# Side-chain swaps in a minibinder for a Knr4/Smi1-like protein

The target is a Knr4/Smi1-like domain-containing protein from the Rhizobium/Agrobacterium group, possibly just one domain of it: MLGRLRHGYQLPGASLSEIEACEASISIILPEDYKAFLRISNGFNDEVGQGYLVLWSVAELAKADGYELFEFQVDRFLIGSNGGPTAYGIIGGSYISIPFVFAGAWSDEVRVLGRTFDEFTRAVEAGEGS

The starting design is a three-helix minibinder of 70 residues: SIDADIDRVVRLGLERARELRARGEDPQAVLRELLERIDRLERYVDRDPREGAEFARRLRARLEEAFARL

Predicted complex (target, then binder):
């Protein structure tokens, strides 16, 4: 487990079949490193360094309204938030942040935080995407 | 900050509304769109309770005030 993630783990982790059911339900293939995390922790909710990280459980992902926030693409969806007005998501295999409420085009509001879960959580720890 | 995030949304919202008006389109369509996005944020607040709800409440009030003067 990553040292920057301490008390927010949501145990038990999701089973392989629960993750696969979630992917089928939302018609999305999650990154492998994110699925590895979900097997350990079914969501997350805690401060991470200078930031705050909420990651939704597989059940919450299945209910997520990420499609309404973006134009539909199979590789574009939300996975959590900063506990406030910033959403975290995945676009084209990269971890991103975007305001939940934005006035411009969504592509102008997206900030890339990293290509891996480790890079993403390091960015959150540094306060990026807050 | 929450204040800076709200200021940005209001500023960009008004800019977009003025662009619509310049084209002969309804500038209040921007407000309706932003209010819908705030409604979406409030659905996610069940998972992220405190700061999201306050942001949504304050942003809604600020947008309605700004667009009333448009």
């Amino acid at each position: 487990m990553l040292g920057r993630l301490r008390h927010g783990y949501q145990l038990p982790g999701a089973s392989l079949s629960e993750i696969e059911a979630c992917e089928a339900s939302i018609s999305i293939i999650l990154p492998e490193d994110y699925k590895a995390f979900l097997r350990i922790s079914n969501g997350f909710n805690d401060e991470v360094g200078q930031g705050y990280l909420v990651l939704w459980s597989v059940a919450e992902l299945a209910k997520a309204d990420g499609y309404e926030l973006f134009e539909f693409q199979v590789d574009r969806f939300l996975i959590g938030s900063n506990g406030g007005p910033t959403a975290y998501g995945i676009i084209g295999g990269s971890y991103i942040s975007i305001p939940f409420v934005f006035a411009g085009a969504w592509s102008d509001e997206v900030r890339v935080l990293g290509r891996t879960f480790d890079e993403f959580t390091r960015a959150v720890e540094a306060g990026e995407g807050s | 900050s929450i204040d800076a995030d709200i200021d940005r949304v209001v500023r960009l919202g008004l800019e977009r509304a003025r662009e619509l008006r310049a084209r002969g389109e309804d500038p209040q369509a921007v407000l309706r769109e932003l209010l819908e996005r705030i409604d979406r944020l409030e659905r996610y607040v069940d998972r992220d309770p405190r700061e999201g709800a306050e942001f949504a409440r304050r942003l809604r009030a600020r947008l309605e005030e700004a667009f009333a003067r448009l």

The site is largely made of target loops, including Glu68, Gly83 to Pro85, and Phe100 to Gly104. Nearby helices contribute Tyr67 and Glu109. All structures here are computed, and every verdict on binding comes from a prediction of the interface, not a measurement.

Each round makes one swap in the reference, the best design so far, and is compared with it.

## Round 1: R8F

Q: What happens when Phe replaces Arg8 in the binder's first helix?

A: The variant is expected to be a far weaker binder and is dropped. Arg8 forms a salt bridge with target Glu109, which an uncharged ring cannot do. With Phe, the modelling finds no reliable placement for the binder.

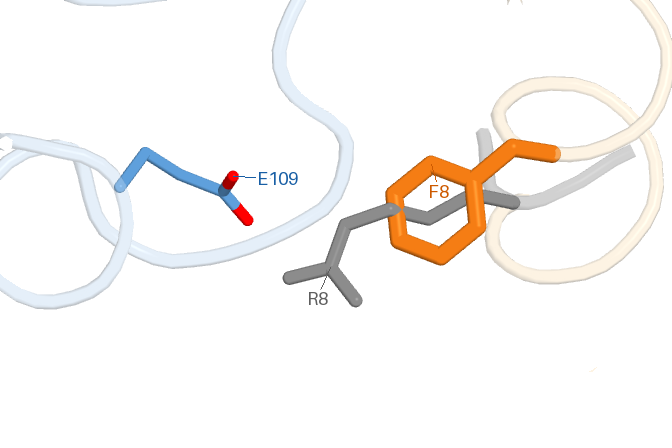
R8F beside target Glu109, with the old side chain gray, the new one orange and target residues blue. Throughout, dashed lines are the polar contacts of just the one model drawn; the text follows the consensus of the predictions, so the two can differ.

## Round 2: D5E

Q: How does lengthening Asp5 to Glu, also in the first helix, affect the design?

A: A stronger binder is expected, and D5E enters the reference. Asp only grazes target Pro85, whereas Glu rests against it. The charge is unchanged, so the extra methylene probably helps by reaching the proline ring.

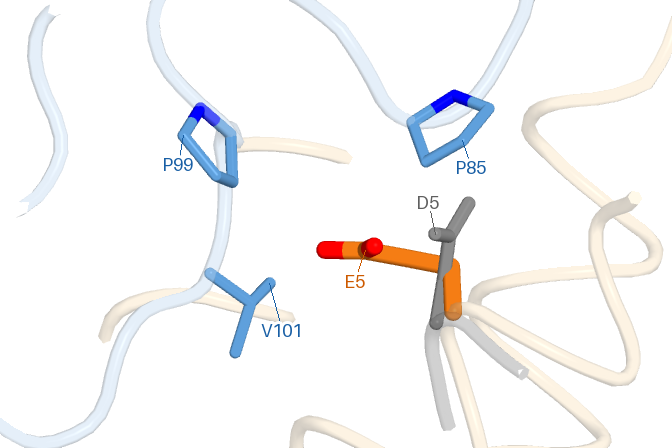
D5E with target Pro85, Pro99 and Val101.

## Round 3: L41M

Q: What does Met do in place of Leu41, in the binder's second helix?

A: This design is expected to be a weaker binder, so Leu stays. Leu lies against target Phe100, and Met reaches both Phe100 and Val101. The added contact does not explain the decline, though the flexible Met may fit less snugly.

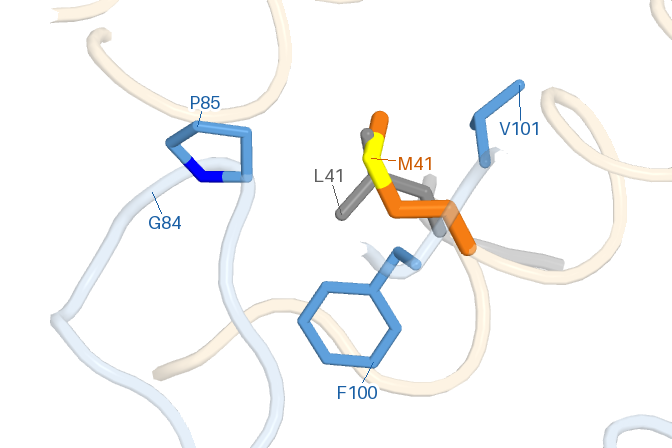
L41M with target Gly84, Pro85, Phe100 and Val101.

## Round 4: L41V

Q: And if binder Leu41 becomes the shorter Val?

A: The expectation is a weaker binder, and the swap is discarded. Val keeps the contact with target Phe100 and adds Tyr67, while binder Leu12 settles against target Ala103. These gains may not make up for losing Leu's shape and length.

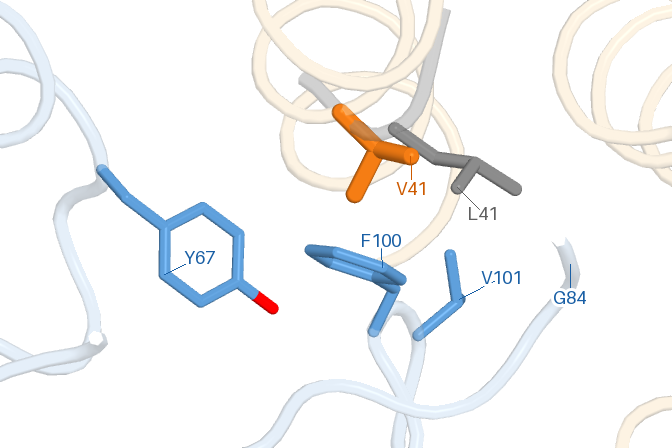
L41V with target Tyr67, Gly84, Phe100 and Val101.

## Round 5: L41S

Q: How does small, polar Ser compare with Leu41?

A: Ser is expected to make a weaker binder and is not kept. It still meets target Phe100, but offers the ring less nonpolar surface. Binder Glu5 and Leu12 gain contacts with target Pro99 and Ala103, respectively, while binder Arg40 no longer lies against target Glu68.

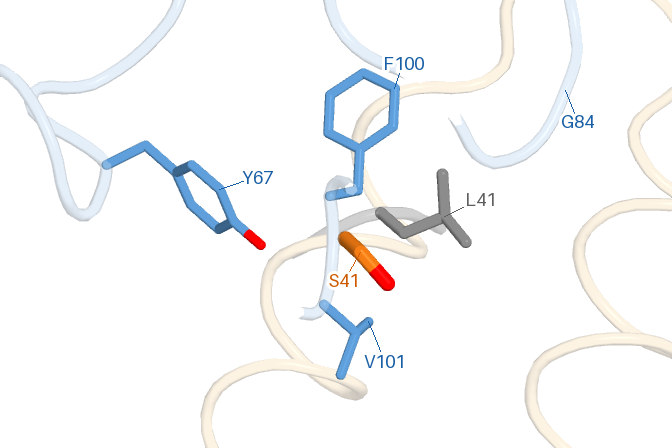
L41S with target Tyr67, Gly84, Phe100 and Val101.

## Round 6: L12R

Q: What follows when Leu12, in the binder's first helix, becomes Arg?

A: The result is expected to be a stronger binder and becomes the reference, D5E+L12R. Leu only brushes target Ala103 and Glu109, whereas Arg forms a salt bridge with Glu109. Binder Leu34 also gains contact with target Phe102. A positive charge plausibly suits this acidic neighbourhood.

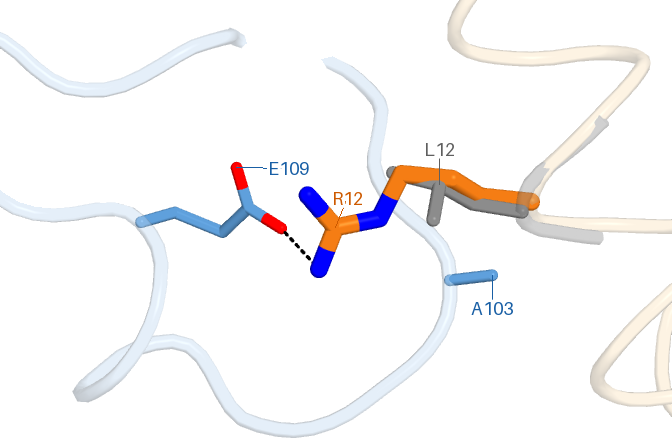
L12R with target Ala103 and Glu109.

## Round 7: L59Q

Q: What is the effect of Gln at position 59, in the binder's third helix?

A: A far weaker binder is expected, so Leu59 remains. Leu sits against target Val101, which the polar Gln hardly reaches, suggesting a need for hydrophobic cover. Binder Leu34 loses target Phe102, and binder Asp48 loses its hydrogen bond to target Ser81. Binder Arg16 does gain one to the target's Ala103 backbone.

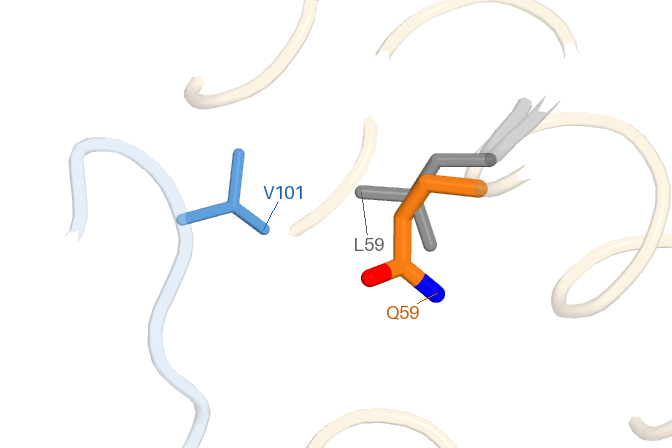
L59Q beside target Val101.

## Round 8: R12K

Q: How does Lys compare with Arg at binder position 12?

A: The variant is expected to be about as strong a binder, and the reference keeps Arg. Lys lacks the salt bridge to target Glu109 and only skims Ala103. That bridge therefore seems dispensable, and the shared positive charge may matter more.

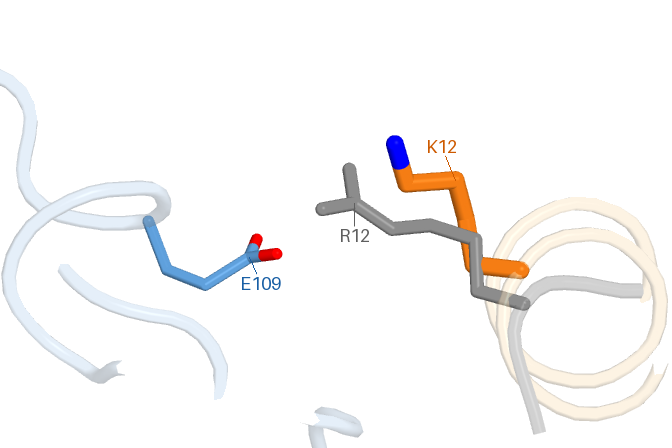
R12K beside target Glu109.

## Round 9: V45G

Q: What comes of replacing Val45, in the binder's second helix, with Gly?

A: This swap is expected to give a stronger binder, making the reference D5E+L12R+V45G. Val has no lasting contact with the target, and Gly only just meets target Tyr67. So faint a contact explains little. Gly usually destabilizes helices, but here it may make room for a closer fit.

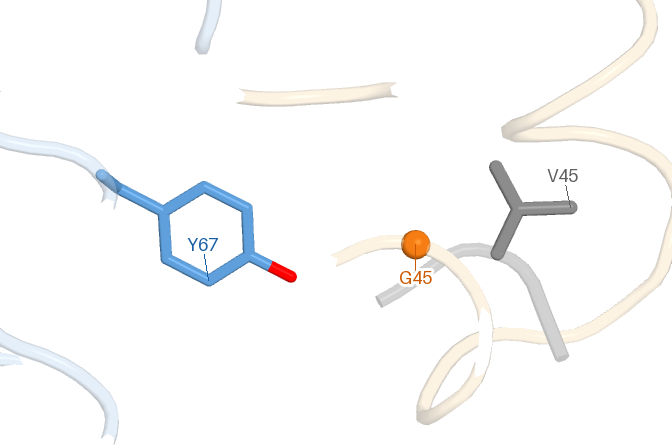
V45G beside target Tyr67.

## Round 10: R8Y

Q: How does the design fare with Tyr at binder position 8?

A: It is expected to be a weaker binder, and Arg8 stays. A hydrogen bond replaces the salt bridge to target Glu109. The hydroxyl may explain why Tyr costs less than Phe did on an earlier reference, but neither supplies a positive charge.

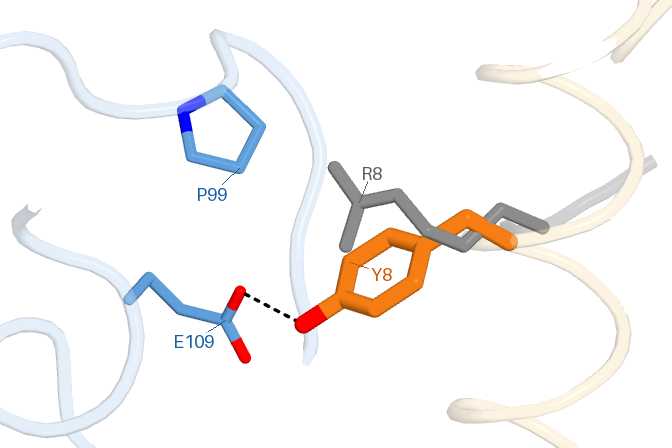
R8Y with target Pro99 and Glu109.

## Round 11: L41A

Q: What if binder Leu41 is trimmed to Ala?

A: The outcome is expected to be a far weaker binder, so Leu is retained. Ala still touches target Phe100, but the binder shifts. Its Ile2 gains target Pro85, while its Glu33 loses target Ala103, its Leu34 loses target Val101, and its Arg37 loses a hydrogen bond to the target's Glu68 backbone. Leu's size and shape may help seat the helix, though the contacts leave unclear why Ser fared less badly.

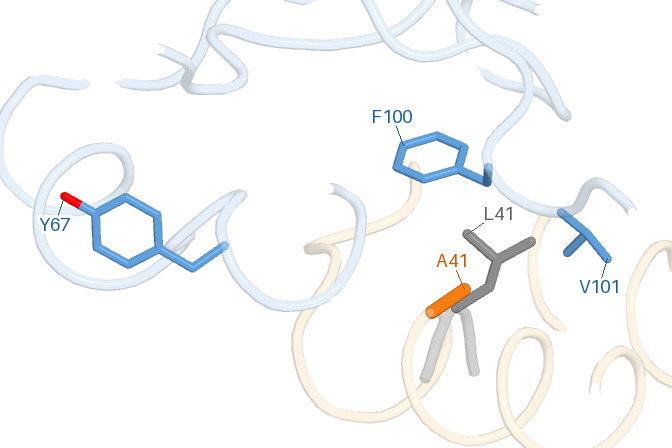
L41A with target Tyr67, Phe100 and Val101.

## Round 12: V9L

Q: What does enlarging Val9 to Leu do in the binder's first helix?

A: Expect a far weaker binder, and no change to the reference. Val lightly touches target Val101, whereas Leu presses against it and the binder moves. Binder Arg47 gains target Tyr52 and Gly83, but binder Glu5 leaves target Pro85, and binder Glu33 loses target Ala103 and its hydrogen bond to the Gly104 backbone. The larger side chain probably crowds the interface.

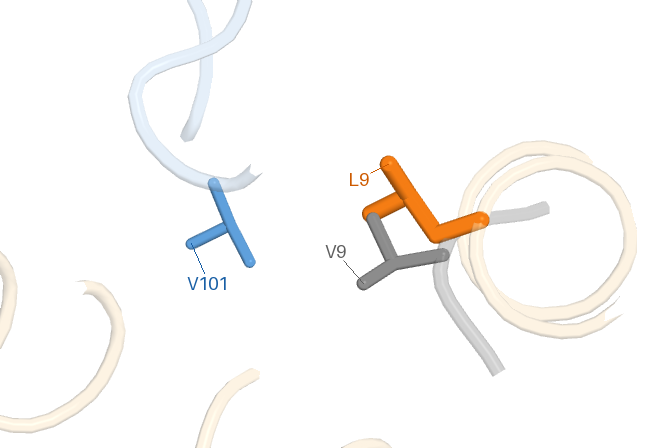
V9L beside target Val101.

## Round 13: L34I

Q: How does Ile compare with its isomer Leu at position 34, in the binder's second helix?

A: Ile is expected to yield a weaker binder and is set aside. Leu spans target Val101, Phe102 and Ala103, while Ile keeps only Ala103, probably because it branches nearer the backbone. Binder Phe55 gains target Val101, but the backbone hydrogen bond between binder Gly52 and target Gly83 disappears.

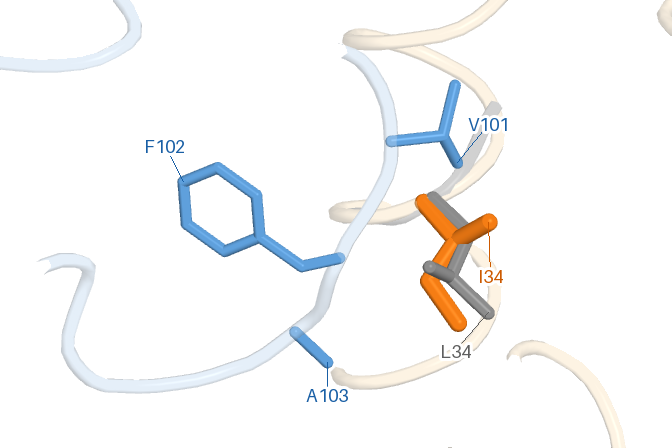
L34I with target Val101, Phe102 and Ala103.

## Round 14: R40T

Q: What happens with Thr in place of Arg40, in the binder's second helix?

A: The design is expected to be a much weaker binder, so Arg40 stays. Arg lies along target Tyr67 and Glu68 and forms a salt bridge with Glu68. Short, neutral Thr keeps only Tyr67, suggesting that reach and charge matter here.

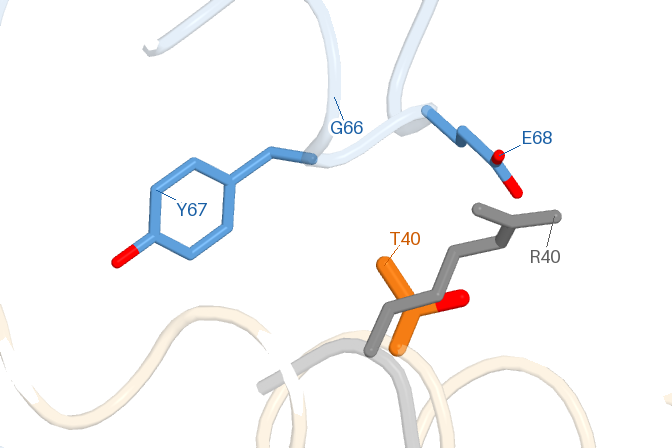
R40T with target Gly66, Tyr67 and Glu68.

## Round 15: E5D

Q: What does returning binder Glu5 to Asp do in this reference?

A: The reversal is expected to produce a weaker binder, and Glu is kept. The firm contact with target Pro85 fades to a graze, and binder Gly52 loses its backbone hydrogen bond to target Gly83. As in round 2, length appears to count.

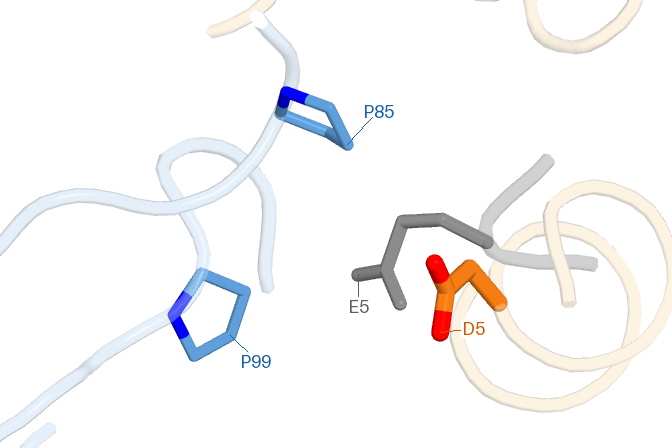
E5D with target Pro85 and Pro99.

## Round 16: R37W

Q: What results when Trp replaces Arg37, in the binder's second helix?

A: A much weaker binder is expected, and the reference stands. Arg rests on target Val101 and Phe102 and hydrogen-bonds to the backbones of Glu68 and Phe102. With Trp, no dependable binding arrangement emerges. Its rigid rings probably cannot reproduce that link between loops.

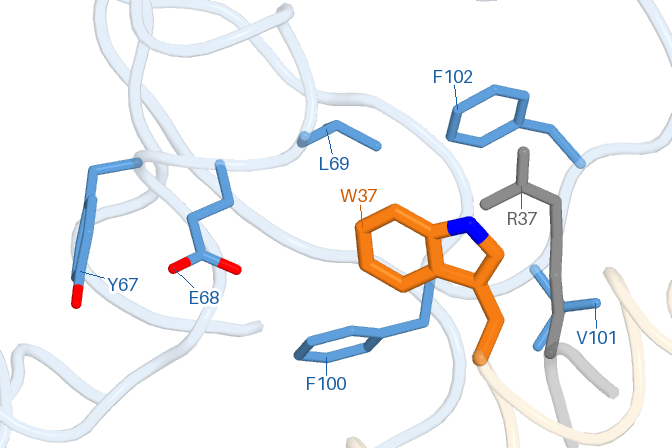
R37W with target Tyr67, Glu68, Leu69, Phe100, Val101 and Phe102.

## The design D5E+L12R+V45G

The best design overall carries D5E+L12R+V45G: SIDAEIDRVVRRGLERARELRARGEDPQAVLRELLERIDRLERYGDRDPREGAEFARRLRARLEEAFARL

It is expected to be a far stronger binder than the starting design, and its interface is predicted with confidence.

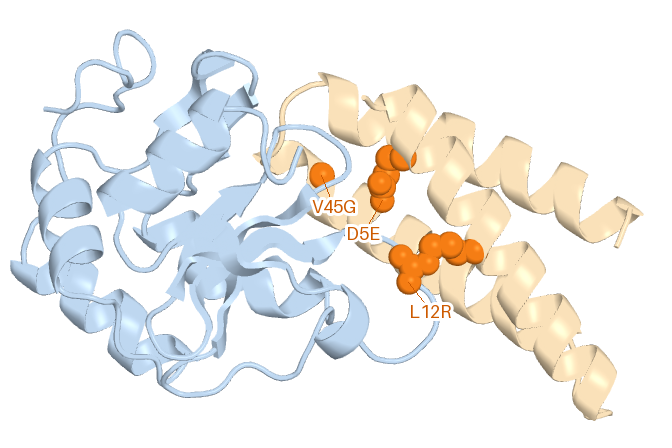
The whole final complex, with the target pale blue, the binder pale orange and the side chains that differ from the start as orange spheres.

## What this target wants from a binder

The predictions favor closely fitted hydrophobic side chains over the target's Phe100 to Ala103 loop: binder Leu41 on Phe100, Leu59 on Val101, and Leu34 across Val101 to Ala103. Binder Ile38, Tyr44 and Phe55 also line the interface, but no swap tests them.

Around this core, they favor binder Arg8 facing target Glu109, Arg40 facing target Glu68, and Arg37 bonding to the target's loop backbones. Binder position 12 does about equally well with Arg or Lys. Position 5 prefers Glu to Asp for reaching target Pro85, and position 45 prefers Gly to Val.

In the binder, the predictions argue against aromatic rings at 8 and 37, extra bulk at 9, Ile at 34, a short neutral residue at 40, a polar one at 59, and Met or smaller residues at 41. An added contact alone does not guarantee stronger predicted binding, especially when it comes with a shift of the whole binder.